Side-chain swaps in a nanobody against an Okeania DNA-binding protein

The target was a DNA-binding protein from an unclassified Okeania.

Target sequence: MSRISKIQTKGKIDRQVYLKGTVESKAPFLETGAYELTDDTGSIWIFTKAELPEVGTEITIKGRISYQSIVVPELGNQDVGDFYVEEIERVEVENQNQEENEQQ

Starting nanobody, numbered sequentially along the chain: EVQLVESGGGLVQAGGSLRLSCAASGFTSDIRIMTWYRQAPGKEREWVAAILLGGITIYADSVKGRFTISRDNSKNTVYLQMNSLKPEDTAVYYCNVQVKRSRDHMDYYWGQGTQVTVSS

Modelled complex:
């Protein structure tokens, strides 16, 4: 399980990681979606082709670290990019809330 | 009172540029996502570009490399710089804003739209 802040400081593009956090917000796109996942170290955007999770839920995912290079010609071609994660799999792990709902 | 006011639309020749603005006021919580949509006559509304809290920008394939979304946090204003405009960019452009209402709920707000017309 990777901490979100570690991805943003030491993350390697294309490396696969497991993340656990709470869904903070969702981005409504026509053909793809994104949601913001937060833990106690930070927040990161998760891009997915799957159904967006509900805001406020705690989830665990397997994802691939990626980087968006954002070069803006009007700003002198500065790269103001940032890291994000592409969701590979929404993982059902031993989450106490999910285990209690299904196994209690 | 929550308000979104779009501006900067107009008539321009192909190859030209326009800059749209969307000024957001009256919001009591952080705006999580600001998005531009457009709707051409007889077509469904389509998303164009979004800027996410934290600065990640996303573009529809049809506008990549020509349009740039940006945000001025001090004014709660989002911009859409549109370069190399084509007649197919003709549409009413709408600003959309998403904010958290509560820990588990998001609210969505739409502007009135601004017309962009690109002549050949």
């Amino acid at each position: 399980m990777s901490r979100i802040s570690k991805i943003q400081t030491k993350g390697k593009i294309d490396r696969q990681v497991y993340l656990k956090g709470t869904v903070e917000s969702k981005a409504p796109f026509l053909e793809t979606g994104a949601y913001e996942l937060t833990d106690d170290t930070g927040s990161i955007w998760i891009f997915t082709k799957a159904e967006l999770p509900e805001v406020g839920t705690e989830i665990t995912i397997k994802g691939r670290i990626s980087y968006q290079s954002i070069v803006v010609p009007e700003l002198g071609n500065q790269d103001v990019g940032d890291f994000y994660v592409e969701e590979i799999e929404r993982v059902e792990v031993e989450n106490q809330n999910q285990e209690e709902n299904e196994q209690q | 009172e929550v308000q979104l006011v779009e501006s900067g639309g107009g008539l321009v020749q192909a190859g030209g540029s326009l800059r749209l603005s969307c000024a957001a006021s009256g919001f009591t919580s952080d705006i999580r996502i600001m998005t531009w949509y457009r709707q051409a006559p007889g077509k469904e509304r389509e998303w164009v570009a979004a800027i996410l809290l934290g600065g990640i920008t996303i573009y529809a394939d049809s506008v990549k490399g020509r349009f740039t979304i940006s945000r001025d946090n001090s004014k709660n204003t989002v911009y859409l710089q549109m370069n190399s405009l084509k007649p197919e960019d003709t549409a009413v452009y709408y600003c959309n804003v998403q904010v958290k209402r509560s820990r588990d709920h998001m609210d969505y707000y739409w502007g009135q739209g601004t017309q962009v017309t690109v002549s050949s």

All structures and outcomes described here were computed, not measured.

1. The R32L+I56L+I58F variant looked like an improvement on the starting binder in the predictions. In CDR2, F58 kept its predecessor's contacts with target F29 and F47 and added Y84, while L56 traded target F47 for Q68 and D82. In CDR1, R32L removed a salt bridge to target E36. Broader aromatic packing may have outweighed that loss, although this variant did not separate the swaps. It became the template, the best design so far and the basis for further swaps.

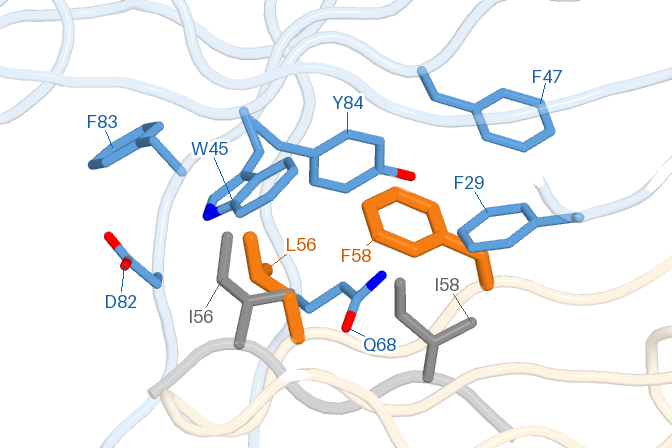
Binder swaps I56L and I58F, with old side chains in gray, new ones in orange, and target residues including F29, W45, F47 and Y84 in blue. Each close-up shows one of several predicted models, with close polar atoms joined by dashes; the text counts only contacts that most of the models share.

2. Introduced into the template, L56G+R103S+Y108E impaired predicted binding. G56 lost leucine's packing against target W45, Q68, D82 and Y84. In CDR3, S103 gave up a salt bridge to target E24 and contact with V55, and E108 no longer rested on target P28. The binder adopted a different pose, perhaps because both loops lost support at once. The template was kept.

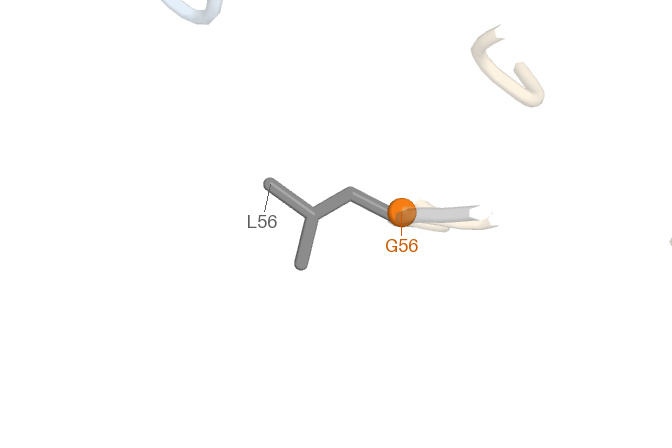
Binder swap L56G, with the old binder superimposed on the new pose.

3. Once L56I was made, the modelled interaction was undermined. Leucine had touched target W45, Q68, D82 and Y84, whereas isoleucine kept only D82, and binder R103 also left target V55. Because the two side chains are isomers, shape was the likely cause: branching next to the backbone seemed to suit this site less well. Leucine stayed.

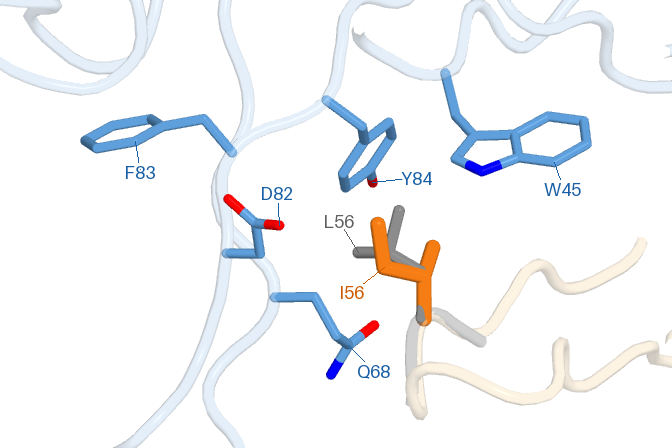
Binder swap L56I beside target W45, Q68, D82 and Y84.

4. The CDR2 swap G55E in the binder greatly weakened predicted binding. Glycine had only grazed target Q68 and I70, and with glutamate the binder could not be placed reliably. There may have been no room for a side chain, or the loop may have needed a backbone conformation that glycine adopts easily. The swap was dropped.

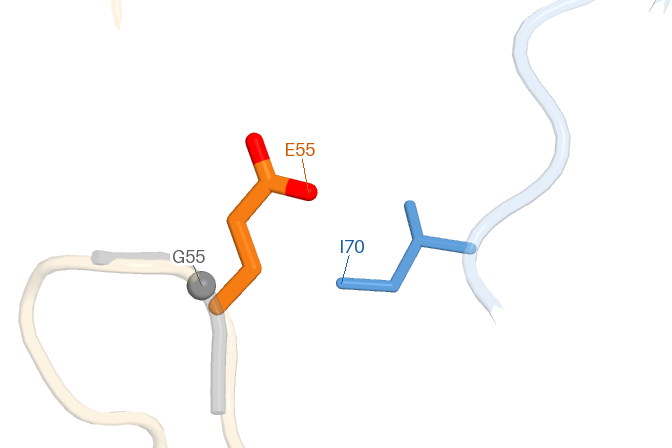
Binder swap G55E near target I70.

5. Under I33L+L56I+F58V, the predicted interface became far weaker. In the template, I33 had rested on target A27, L56 on the patch around target W45, and F58 on target F29, F47 and Y84. The variant had no dependable pose. L56I had already been unfavorable alone, and removing the ring at binder position 58 plausibly added to the cost. None of the swaps was kept.

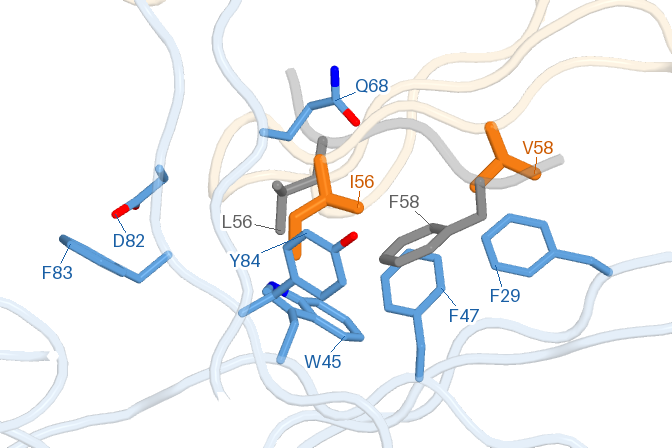
Binder swaps L56I and F58V among target F29, W45, F47 and Y84.

6. Predicted binding with L52M+G55E+F58L worsened sharply. Binder L52 had lain against target W45, and F58 against the neighboring aromatic rings, but the new complex was too uncertain for contacts to be assigned. G55E had caused a similar collapse by itself, so the result said little about its companions. The template was unchanged.

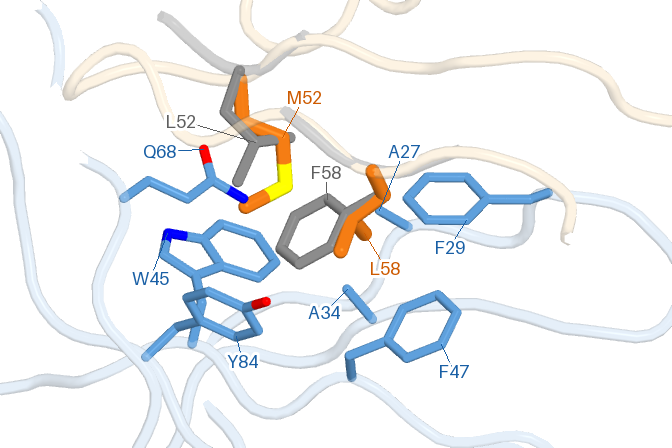
Binder swaps F58L and L52M, overlaid on the earlier pose, with target F29, W45, F47 and Y84.

7. The L52F variant looked like a step backward in the predictions. Phenylalanine kept leucine's contact with target W45 and also reached A27 and F29, while binder R103 lost its packing on target V55. The added contacts did not explain the decline, though a rigid ring may have fitted less comfortably than an aliphatic chain. Leucine was retained.

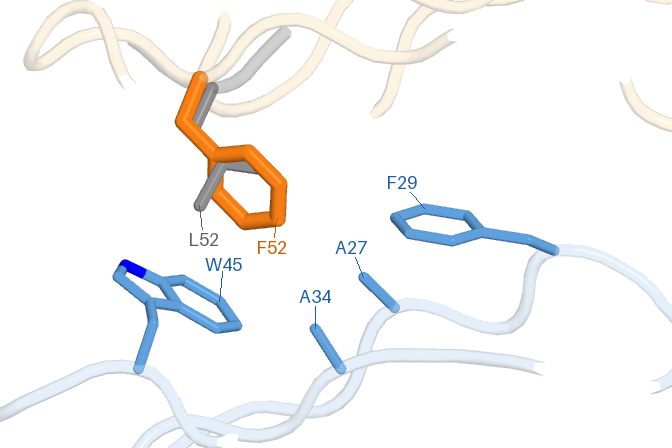
Binder swap L52F beside target A27, F29, A34 and W45.

8. Swapped into the template, D104Y boosted predicted binding. Aspartate at this CDR3 position had merely brushed target V55, whereas tyrosine packed against it, and binder R103 gave up that contact. An aromatic face probably made a better partner for the nonpolar valine than a carboxylate, which is costly to remove from water. This variant became the template.

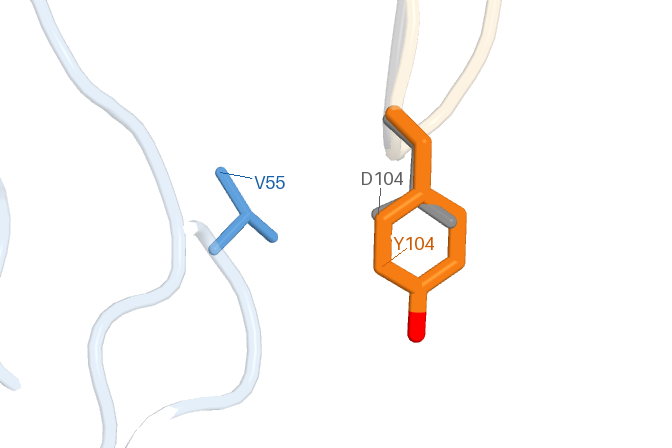
Binder swap D104Y next to target V55.

9. Once S29G+I33V was made in CDR1, the computed interaction was strengthened. Binder position 29 had no lasting target contact before or after, and V33 sat on target A27 as isoleucine had. Elsewhere, binder R103 regained target V55 and binder W47 lost target L30. These contacts offered no clear reason for the gain. Both swaps were carried forward.

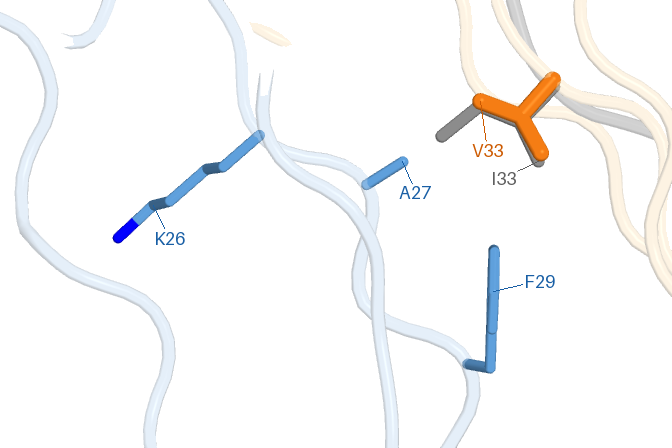
Binder swap I33V with target K26, A27 and F29.

10. The combined swap V33M+T57L+F58N in the binder greatly weakened predicted binding. V33 had touched target A27, T57 had hydrogen-bonded to target Q68, and F58 had packed among target F29, F47 and Y84. No trustworthy pose remained. A small polar amide seemed a poor match for those rings, although the larger side chains at binder positions 33 and 57 could also have contributed. The template stood.

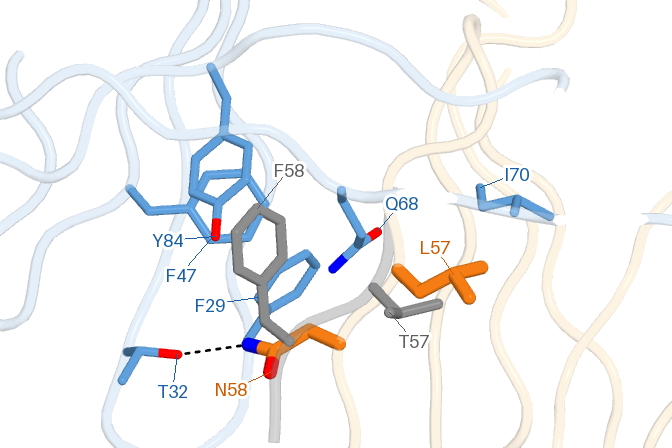
Binder swaps F58N and T57L near target F29, F47, Q68 and Y84.

11. Under V33I+F58Y+Q98I, the modelled interface became much weaker. The binder had no well-defined placement. Q98I removed an amide that had hydrogen-bonded to the backbone of target P28, and F58Y added a hydroxyl to a ring that had faced target F29, F47 and Y84. V33I restored the earlier residue over target A27. Any of these could have contributed, and all were discarded.

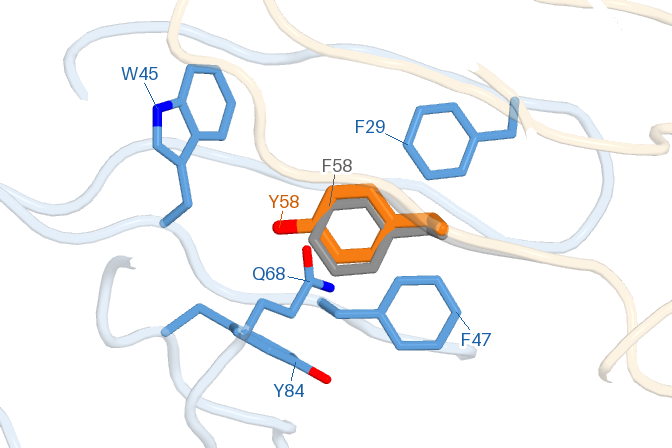
Binder swap F58Y, overlaid on the earlier pose, with target F29, W45, F47 and Y84.

12. Predicted binding with L53S+F58W+M106D improved. W58 kept the contacts with target F29, F47 and Y84 and extended to A34. Binder position 53 still made no steady contact, and position 106 still only skimmed target K26. Binder Y37 moved its hydrogen bond from the backbone of target F29 to that of P28, which binder Q98 released. The larger ring was a plausible source of the gain, but F58W was not tested alone. All three swaps entered the template.

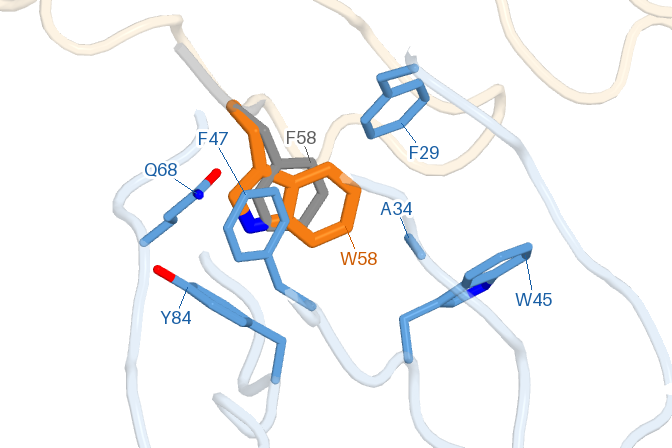
Binder swap F58W among target F29, A34, F47 and Y84.

13. The L52F+R103H+Y104S variant looked like a long step backward in the predictions. F52 spread from target W45 onto A27, F29, A34 and F47, while binder W58 lost target F29 and A34, suggesting that the two rings competed for one surface. In CDR3, H103 lost the salt bridge to target E24, and S104 scarcely reached target V55. Those losses may explain why the decline exceeded that of L52F earlier. The variant was set aside.

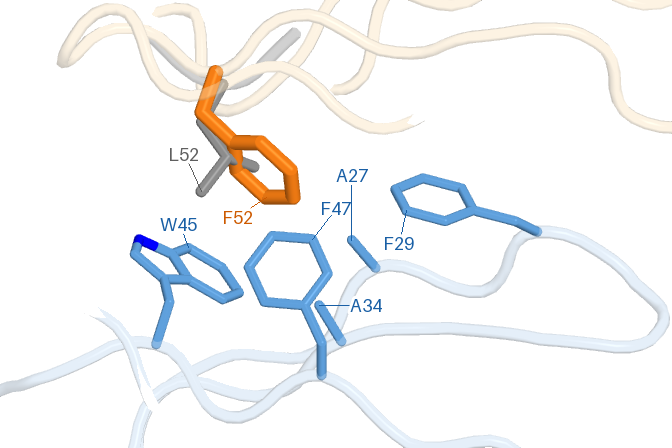
Binder swap L52F with target A27, F29, A34, W45 and F47.

14. Placed in the template, W58Y severely impaired predicted binding. Tyrosine kept target F29 and F47 but lost A34 and Y84. The pose shifted, binder Y37 lost its hydrogen bond to target P28, and binder W47 came off target F47. This single swap showed how much position 58 mattered, probably because the broad indole covered a nonpolar patch that a smaller, hydroxyl-bearing ring could not. Tryptophan stayed.

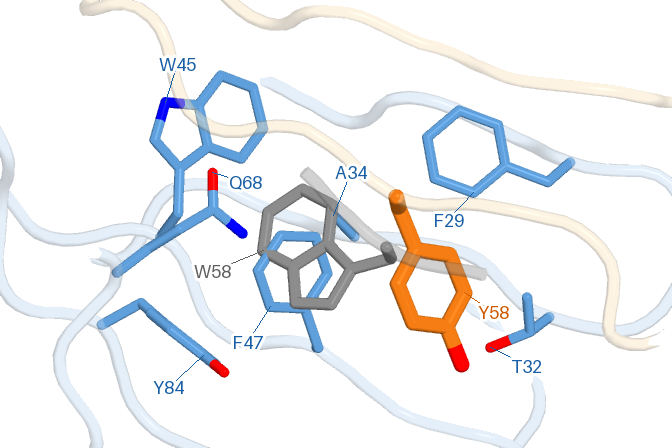
Binder swap W58Y among target F29, A34, F47 and Y84.

15. Once L52M was made, the predicted interaction was preserved at about the template's level. Methionine lay against target W45 just as leucine had. Together with L52F, this suggested that the site accepted a medium-sized nonpolar chain more readily than a ring. With no clear gain, the template kept leucine.

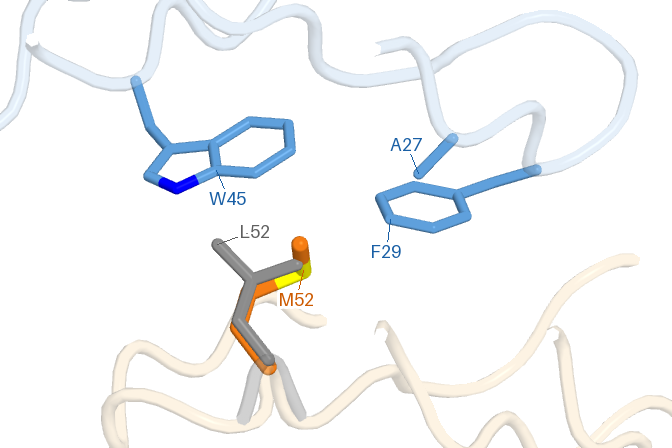
Binder swap L52M beside target A27, F29 and W45.

16. The CDR2 swaps L56Y+T57K+W58L in the binder greatly weakened computed binding. Y56 traded target Q68 for F47 and hydrogen-bonded to the backbone of target F83, while K57 kept only its backbone bond to target Q68. L58 touched target F29 and F47 but missed A34 and Y84. The resemblance to W58Y suggested that the new contacts could not make up for the missing indole, though the effects were not separated. Nothing was carried forward.

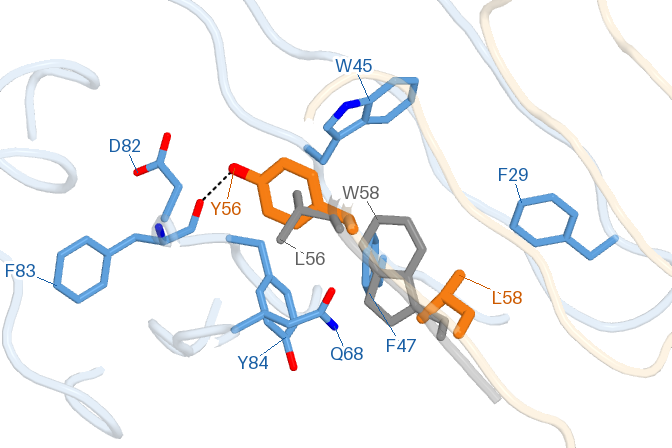
Binder swaps L56Y and W58L with target F29, W45, F47, F83 and Y84.

17. Under T35L+A50I+G55L, the predicted interface became far weaker. Binder A50 had packed against target F29, T35 had lightly touched the same ring, and G55 had lain near target Q68 and I70. With all three enlarged, no convincing pose emerged. Crowding was a reasonable explanation, as was the loss of glycine, in keeping with G55E. The template was retained.

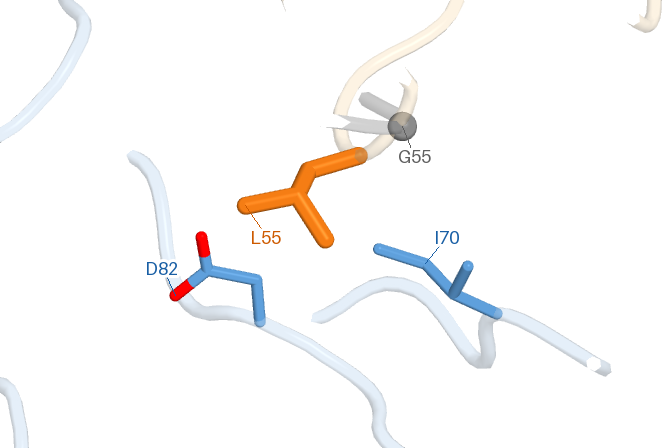
Binder swap G55L, overlaid on the earlier pose, near target I70 and D82.

18. Predicted binding with T57A held about level. Alanine lost threonine's side-chain hydrogen bond to target Q68 but kept the one made through the backbone. The hydroxyl therefore seemed to add little, perhaps because water could satisfy the same groups about as well. The template kept threonine.

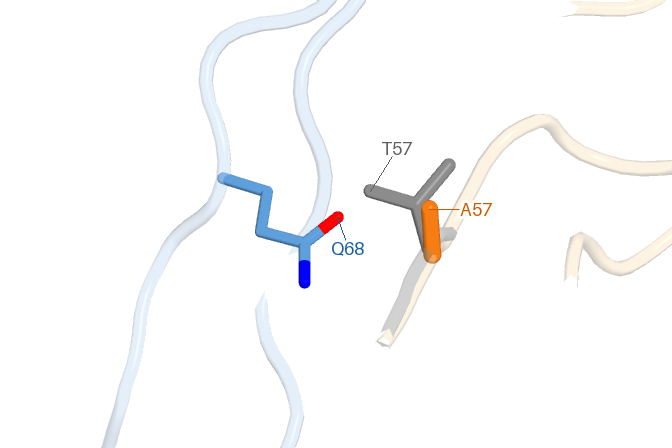
Binder swap T57A next to target Q68.

The best design overall was variant 12, which differed from the start by S29G+R32L+I33V+L53S+I56L+I58W+D104Y+M106D. It was predicted to bind far better than the starting nanobody, and its interface was modelled with confidence.

Final sequence: EVQLVESGGGLVQAGGSLRLSCAASGFTGDILVMTWYRQAPGKEREWVAAILSGGLTWYADSVKGRFTISRDNSKNTVYLQMNSLKPEDTAVYYCNVQVKRSRYHDDYYWGQGTQVTVSS

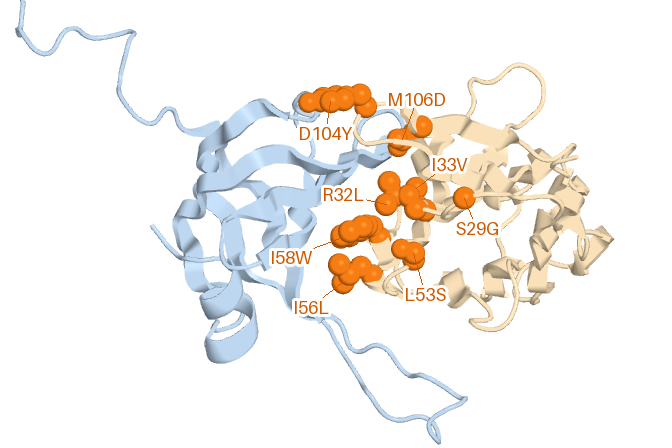
The whole final complex, with the target in pale blue, the binder in pale orange, and side chains that differ from the start as orange spheres.

Against this target, the predictions favored a binder that covered the aromatic surface of F29, W45, F47 and Y84 with closely fitting nonpolar side chains. The clearest preferences lay in the binder's CDR2: tryptophan at 58, leucine rather than isoleucine at 56, leucine or methionine at 52, and glycine at 55. Position 57 bonded to target Q68 through its backbone and accepted either threonine or alanine. Binder L32, V33, W47 and A50 completed the packing in the final model, although their separate contributions were not established.

Around that core, the predictions favored tyrosine at binder position 104 against target V55. The best design also retained the salt bridge from R103 to target E24, the packing of Y108 on target P28, and hydrogen bonds from Y37, Q98 and K100 to the target backbone. The changes to avoid in the binder were replacing glycine at 55, placing a phenyl ring at 52, shrinking the side chain at 58, and stripping several CDR3 contacts together. Touching more of the target did not by itself improve predicted binding, and each side chain apparently had to fit without displacing its neighbors.